Reshaping a Minibinder Against a SnoaL-like Protein

The target, a SnoaL-like domain-containing protein from Actinomycetes: MSTRTTRQTVEDFFSAFGAGDLDTVKNLFAPTIDFTVHGSSAVPWAGTRHTRDELDTFFPTFAALGPATEYTIHQIVVDGEHAVALGHNEFPVLATGKSFSNDFALHFTVQNGQITRYQMYEDTYAVDQAFTPTN

The starting 65-residue minibinder: SYREAIRRAADEALRKADEMKGPRVEELERRVREAVEKGDEEAAAILAMASQLLVSPELRELFER

The predicted pose of the binder on its target:
């Protein structure tokens, strides 16, 4: 069996993640990782995780969201072991009734067909405001 | 309520799945129906993630490959 390329690994991530196939998503990651999504304490998925198993603290946090109202991936730029996916998403936040509209750049490092680094760069202000109640 | 939010999310996902054509859409419909039956946070998280595919031509293309 051939080792996945960097591009194939990232495309498999988005395909599995967008389908809610959590087992497949987890198995794309190496056992030890640098996985970071920055955000305020109001944002339930924010933080850094260092193992594949710790991703079990990440995926359930999406229960805070209603269905996406927009999701696009404009481009995936690949250079060696690095890939950056450029995109946009829009989600309602169930607890506040607000929504965020967010441009992102998601950086992956891929080694031997497994993701070793995942760093989200996004509009953390927009996301924080959507999780912050009015009044 | 939480159960109402899950049902609304599932209904939206099912409507979008009907707009999509392909053999893998049936699996997504199954996952949506299972989420309604479960009515829990894991199901809600799965629905939020799956909704991305239903509103994204780019993700759908990757999913259908």
């Amino acid at each position: 069996m051939s080792t996945r390329t960097t591009r194939q690994t990232v495309e498999d991530f988005f395909s599995a993640f967008g389908a809610g196939d959590l087992d497949t998503v987890k198995n794309l990651f190496a056992p030890t990782i640098d996985f970071t999504v920055h955000g305020s304490s109001a944002v339930p998925w924010a933080g850094t995780r260092h193992t594949r198993d710790e991703l079990d603290t990440f995926f359930p946090t999406f229960a805070a969201l209603g269905p996406a109202t927009e999701y696009t991936i404009h481009q995936i730029v690949v250079d060696g072991e690095h890939a950056v996916a450029l995109g946009h998403n829009e989600f309602p936040v169930l607890a506040t009734g607000k929504s965020f509209s967010n441009d992102f750049a998601l950086h992956f490092t891929v080694q031997n067909g497994q993701i070793t680094r995942y760093q989200m760069y996004e509009d953390t202000y927009a996301v924080d405001q959507a999780f912050t109640p009015t009044n | 309520s939480y159960r109402e939010a899950i049902r609304r999310a599932a209904d939206e996902a099912l409507r979008k799945a009907d707009e999509m054509k392909g053999p893998r859409v049936e699996e997504l419909e199954r996952r949506v129906r299972e989420a309604v039956e479960k009515g829990d946070e894991e199901a809600a998280a799965i629905l939020a993630m799956a909704s991305q595919l239903l509103v994204s031509p780019e993700l759908r293309e990757l999913f259908e490959r």

The site combines hydrophobic side chains (target F14, F17, L22, F62, Y71 and F91) with exposed backbone around target G18 to G20 and P67 to I73. The binder's third helix lies across it, followed by a loop containing S56 and a fourth helix that reaches target E11. All structures and effects on binding described here come from computation, and none has been measured. Each round alters the incumbent, the best design so far, and every substitution is in the binder.

Round 1 tries L53W, which is predicted to bind worse. In the third helix, L53 rests against target G18 and A19, whereas the tryptophan variant has no reliable pose. These small residues let a helix approach closely, perhaps too closely for an indole ring.

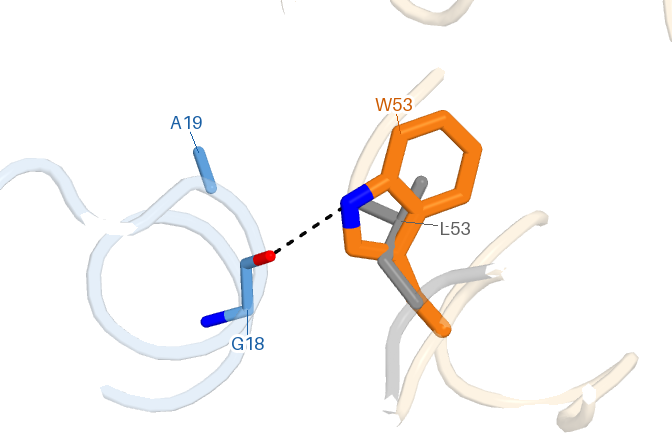
L53W beside target G18 and A19, with the old side chain gray, the new one orange and target residues blue. Here and below, any dashes link polar atoms that lie close in one sampled model; the text counts only contacts that most of the models share.

In round 2, E41D + A45V + F63N is predicted to destabilize the complex greatly. Binder E41 touches target A63, A45 sits against target P60, F62 and A63, and the fourth helix's F63 covers target A19. The variant cannot be placed with confidence, and no single substitution can be blamed.

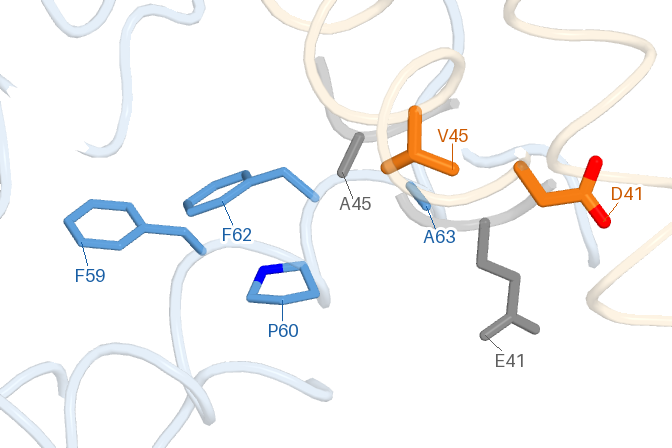
A45V and E41D near target F59, P60, F62 and A63.

Round 3, A45S + E58Y + L62K, gives a far poorer predicted binder. It adds polarity at position 45 and, in the fourth helix, replaces E58 (against target T72 and I73) and L62 (against target E11). Lysine might seem a natural partner for that glutamate, but no dependable pose emerges to support the idea.

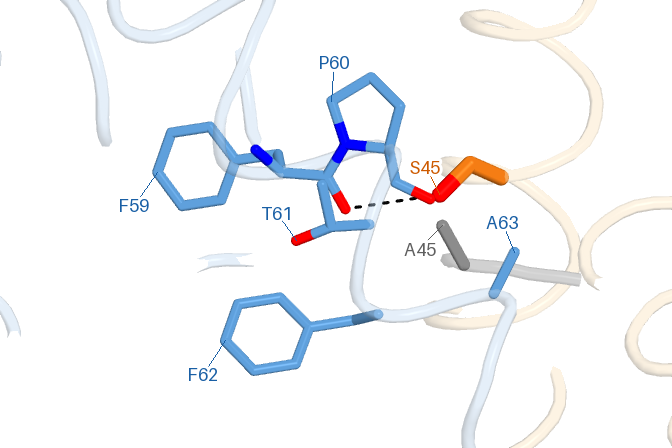
A45S beside the target stretch from F59 to A63.

With A17L + I46K + A50F, round 4 is predicted to bind better. Position 17, in the first helix, makes no lasting target contact, and K46 only grazes target G20 and L22, as isoleucine did. The clearest change is in the third helix, where F50 settles onto target A19, which A50 hardly reached. Added nonpolar contact may help, although the substitutions are not tested separately. All three enter the incumbent.

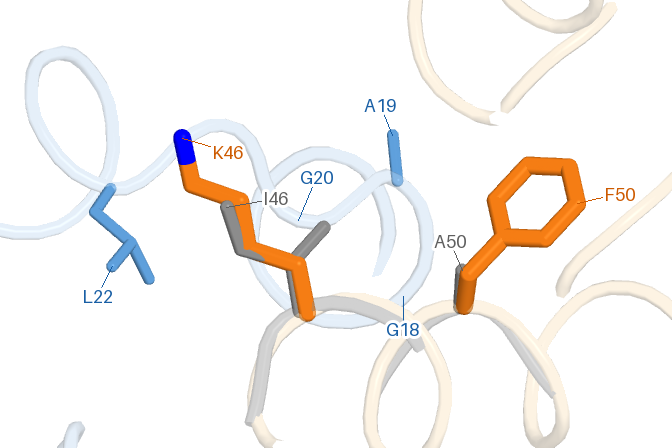
A50F and I46K near target G18, A19, G20 and L22.

Round 5 makes Q52M alone, and it is predicted to stabilize the complex. Both side chains reach from the third helix to target F17, Y71 and F91. Since the partners are unchanged, the gain probably comes from chemistry: a flexible thioether suits an aromatic pocket better than an amide, which must shed water to enter. M52 is carried forward.

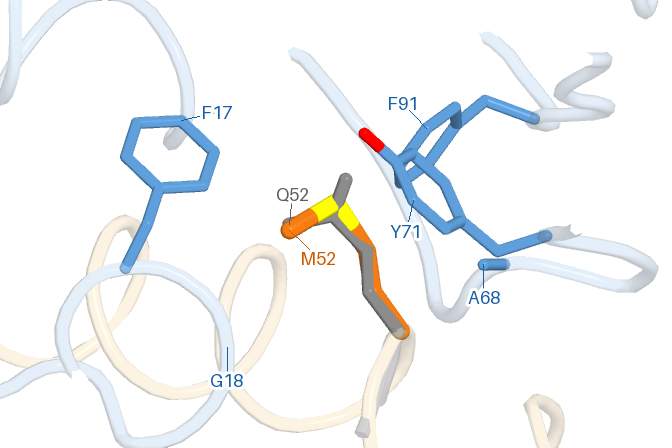
Q52M among target F17, G18, A68, Y71 and F91.

S56D, in round 6, is predicted to bind much worse. The loop serine hydrogen-bonds to the backbone of target Y71. Aspartate still touches Y71 but loses that bond, while binder E58 leaves target T72 and I73, and binder A48 leaves target F62. In this setting the new carboxylate lacks a replacement bond and may also repel nearby E58.

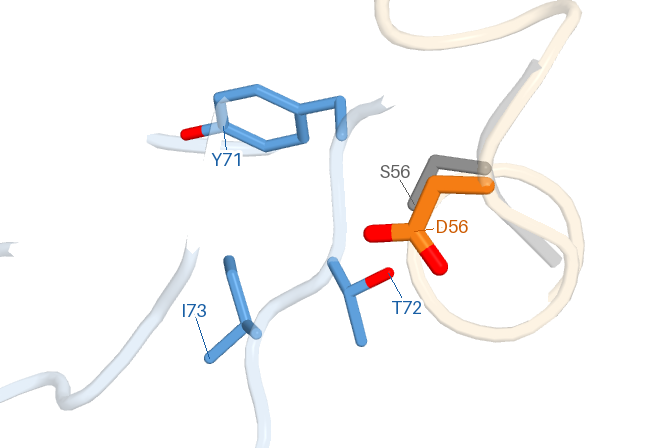
S56D beside target Y71, T72 and I73.

Round 7 combines S51I + L62W + F63L and yields a much poorer predicted binder, with no trustworthy pose. In the third helix, S51 lies against target P67 and hydrogen-bonds to the backbone of target A68. Isoleucine has no hydroxyl to offer, but the changes facing target E11 and A19 could matter just as much.

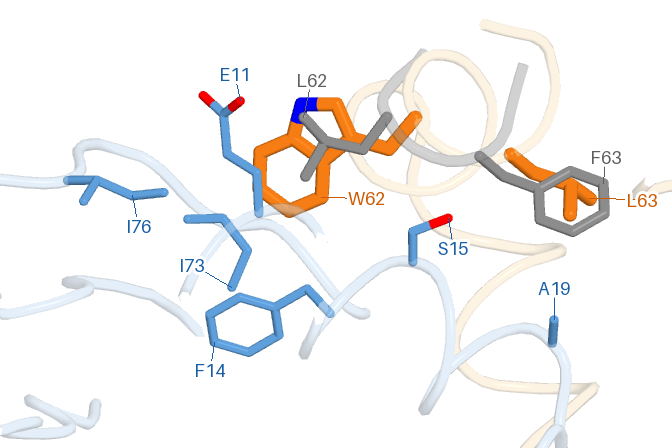
L62W and F63L near target E11, F14, S15 and A19.

In round 8, F50V + S51G + R65V is predicted to destabilize the complex severely. V50 keeps the contact with target A19. G51, however, loses target P67 and the bond to A68, and V65 gives up the terminal arginine's salt bridge with target E11. Either polar loss could contribute, as could glycine's tendency to loosen a helix.

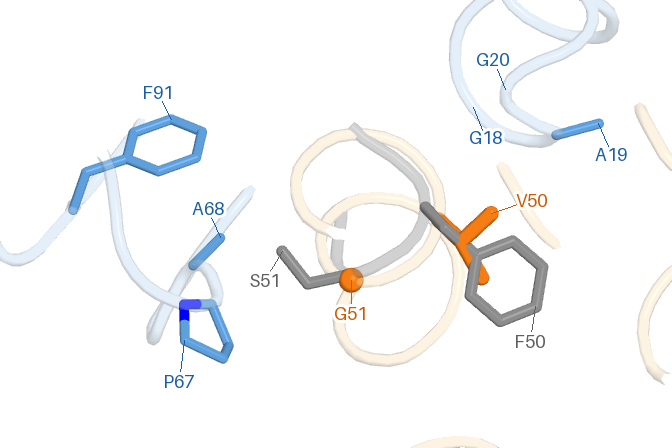
F50V and S51G near target G18 to G20, P67 and A68.

The variant in round 9, E12S + V55R + F63S, is predicted to bind worse. The first helix loses the contact between E12 and target P67. At the end of the third helix, V55 lies along target A68, E70 and Y71, but arginine meets A68 and T69 and forms no salt bridge with E70. S63 also uncovers target A19, so the variant may simply bury less surface.

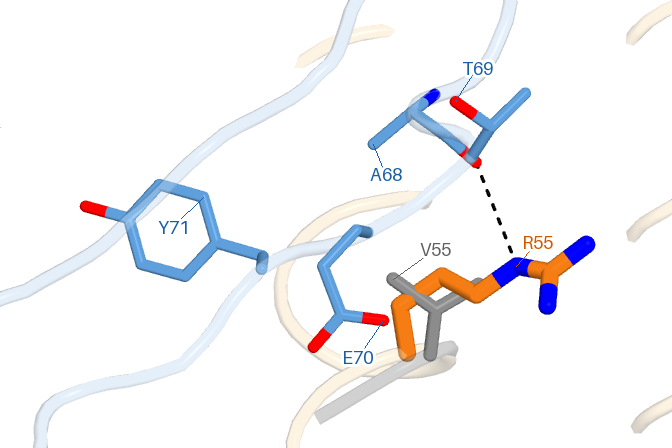
V55R beside target A68, T69, E70 and Y71.

Round 10 introduces A9V + E58V + L62A, a far poorer predicted binder. V9, in the first helix, makes firmer contact with target P67. Meanwhile V58 loses target T72 and only brushes I73, and A62 no longer reaches target E11. The shorter side chains plausibly leave the fourth helix undersupported.

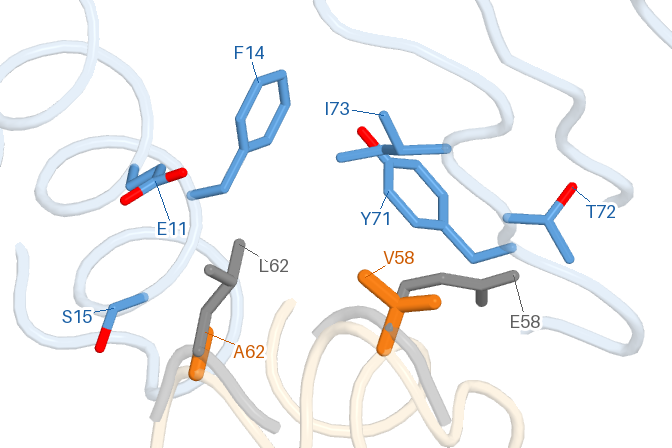
E58V and L62A near target E11, F14, T72 and I73.

S51I + M52L + E58Y, in round 11, is predicted to bind far worse. It removes the serine bonded to target A68, puts a branched side chain in place of the methionine among target F17, Y71 and F91, and adds a ring where E58 meets target T72 and I73. Without a credible pose, their effects cannot be separated.

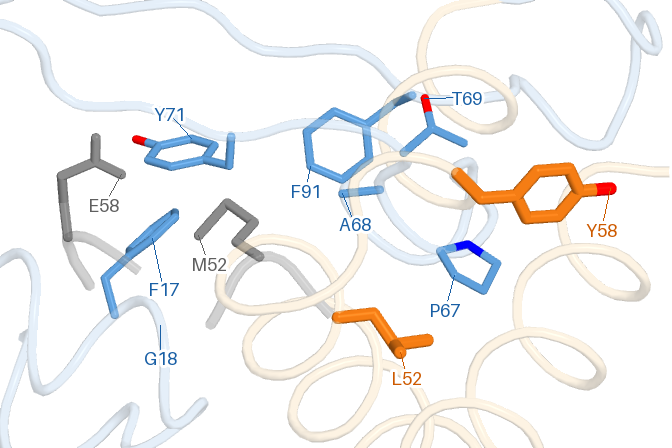
M52L and E58Y overlaid on the incumbent's pose, with target F17, P67, Y71 and F91.

For round 12, A44Y + A45I + F50T leaves predicted binding about the same. In the third helix, Y44 keeps target A63, reaches L94 and hydrogen-bonds to the backbone of L65. I45 keeps target P60 and A63 but loses F62, and T50 trades ring contact for a backbone bond at target A19. Gains and losses may cancel, but position 45 evidently can accept a larger residue. The incumbent stays.

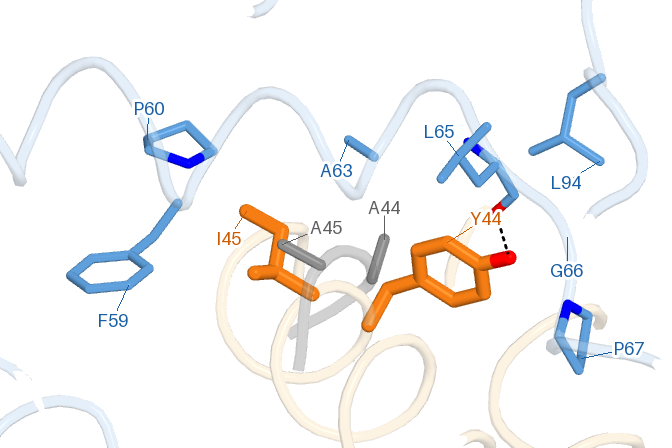
A45I and A44Y near target P60, A63, L65 and L94.

Round 13, Y2M aside from nothing in the incumbent, tests Y2E + M52Q + V55I, which is predicted to destabilize the complex greatly. Near the binder's N-terminus, E2 loses tyrosine's contact with target A63. Q52 leaves the aromatic pocket for target A68, and I55 only skims target Y71. The result agrees with round 5's preference for methionine, though all three changes may contribute.

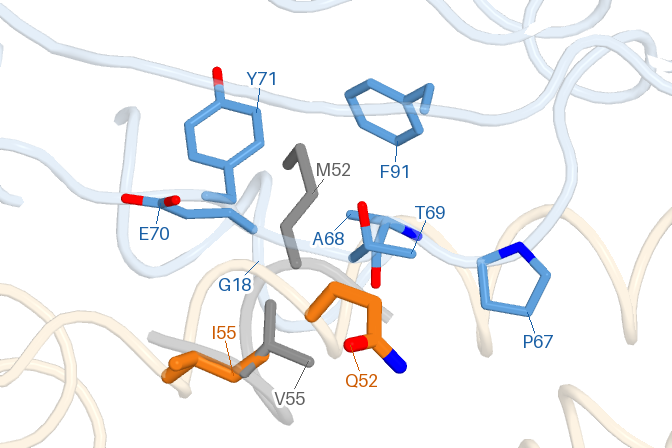
M52Q and V55I near target A68, E70, Y71 and F91.

In round 14, E41L + S56T + F63Y makes a much poorer predicted binder. T56 preserves the backbone bond to target Y71, Y63 still covers target A19, and position 41 shifts from target P60 to A63. Binder E58 loses target T72 and I73, as in round 6, and binder E12 loses target P67. Keeping the loop's hydrogen bond is apparently not enough.

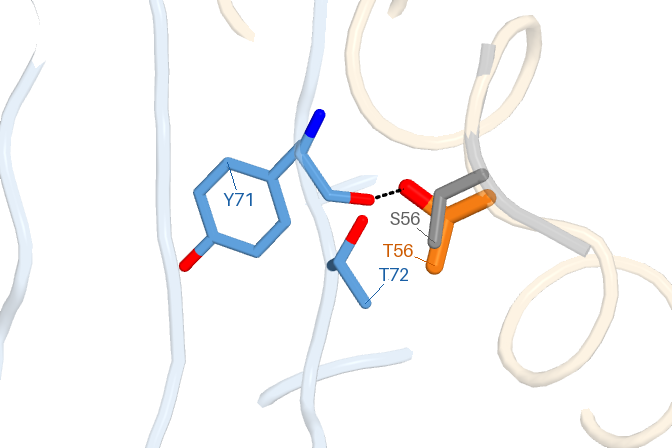
S56T beside target Y71 and T72.

E41W + A48K + L62V, in round 15, is predicted to bind far worse. W41 moves to target A63, and V62 still meets target E11. In the third helix, A48 faces target F62 and L65, and lysine extends further to G66 and F91. Placing a charge in these largely nonpolar surroundings may cost more than the added contact repays.

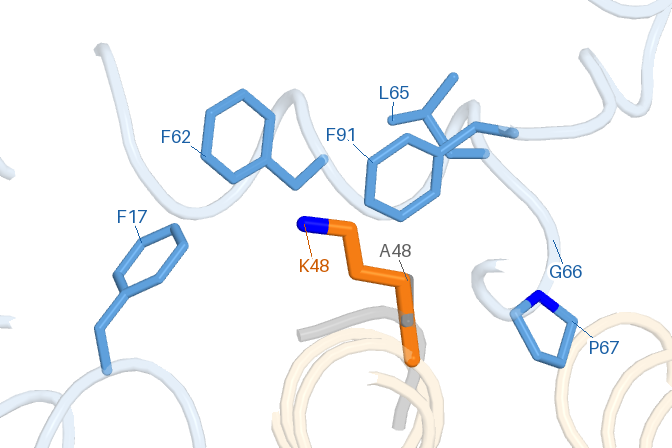
A48K among target F17, F62, L65, G66 and F91.

Round 16 tests E58W alone, with little change in predicted binding. Tryptophan keeps target I73 and exchanges T72 for the hydrophobic F14 and I76. Elsewhere, binder E12 loses target P67 and binder R31 loses a backbone bond to target A19, possibly offsetting the gain. There is room for a ring here, but the incumbent is retained.

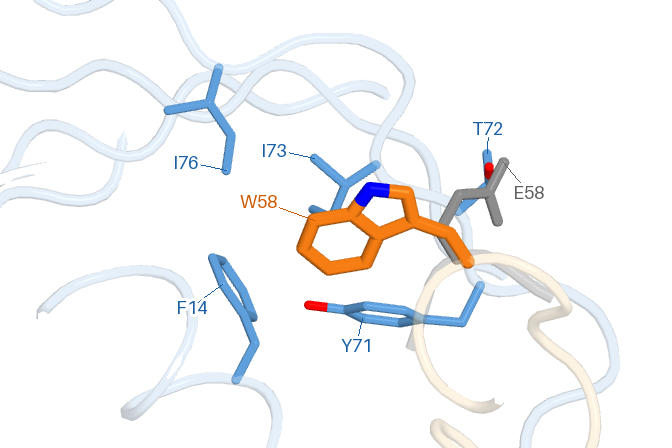
E58W near target F14, T72, I73 and I76.

A9K, in round 17, is a poorer predicted binder. Alanine scarcely reaches target P67, whereas lysine lies along G66 and P67 and hydrogen-bonds to the backbone of target L65. These added contacts do not explain the decline.

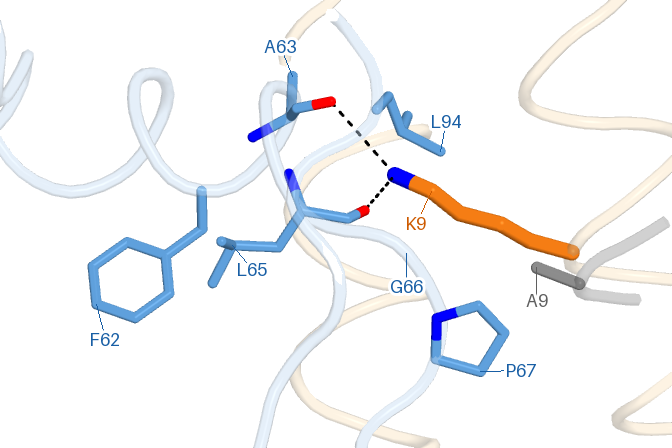
A9K near target L65, G66 and P67.

Round 18 brings Y2M + S56D + E58Y, which is predicted to bind better. M2 moves from target A63 to L94. D56 touches target Y71 and T72 and hydrogen-bonds to the backbone of I73, while Y58 lies against target I73 and I76 and hydrogen-bonds to E11. Aspartate was unfavorable alone, so context matters: replacing E58 may relieve repulsion and let the loop find a new bond. Individual contributions remain unresolved, and all three substitutions are kept.

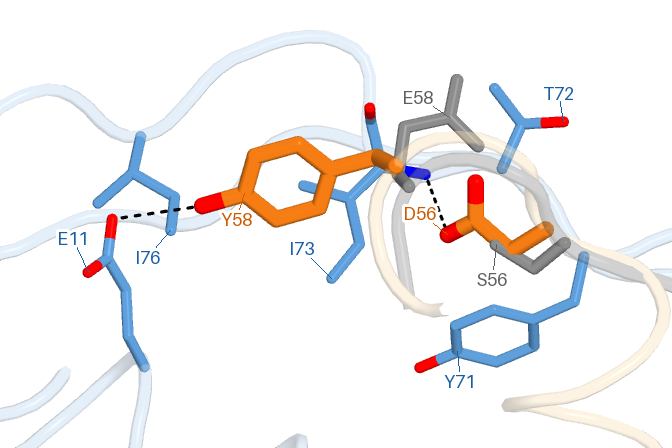
E58Y and S56D near target E11, Y71, T72, I73 and I76.

This last incumbent is the best design overall. It carries Y2M + A17L + I46K + A50F + Q52M + S56D + E58Y, has a confidently modelled interface and is predicted to bind far better than the start.

Its sequence: SMREAIRRAADEALRKLDEMKGPRVEELERRVREAVEKGDEEAAAKLAMFSMLLVDPYLRELFER

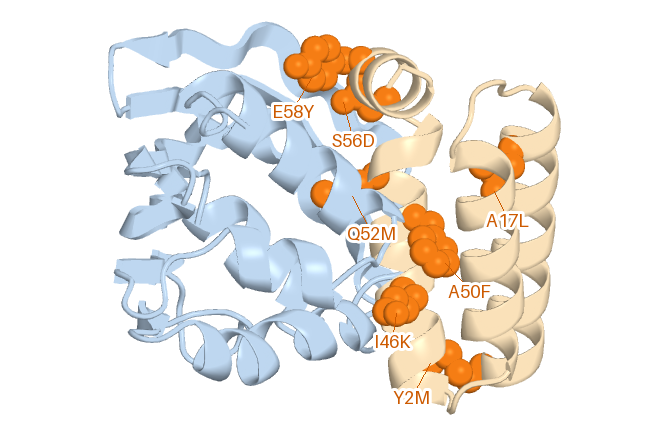
The final complex, with the target pale blue, the binder pale orange and side chains that differ from the start as orange spheres.

Against this target, the predictions favor a nonpolar core along the binder's third helix. The clearest preference is methionine over glutamine at position 52, among target F17, Y71 and F91. M49 and L59, never varied, cover neighboring aromatic residues. Leucine is preferred to tryptophan at 53, against target G18, while F50 and F63 cover target A19, although threonine at 50 is tolerated in one combination.

Around that core, the predictions favor polar groups that meet the target's backbone: S51 at A68, and D56 at I73 when accompanied by Y58 and M2. Tyrosine at 58 offers both a ring for target I73 and I76 and a hydroxyl for E11. They disfavor aspartate at 56 while E58 remains, and lysine at 9. Replacing S51, V55, L62 or F63, or placing a charge at 48, also accompanies weaker predicted binding, though only in combined substitutions. Extra contacts alone are a poor guide, because each side chain must suit both the target surface and its binder neighbors.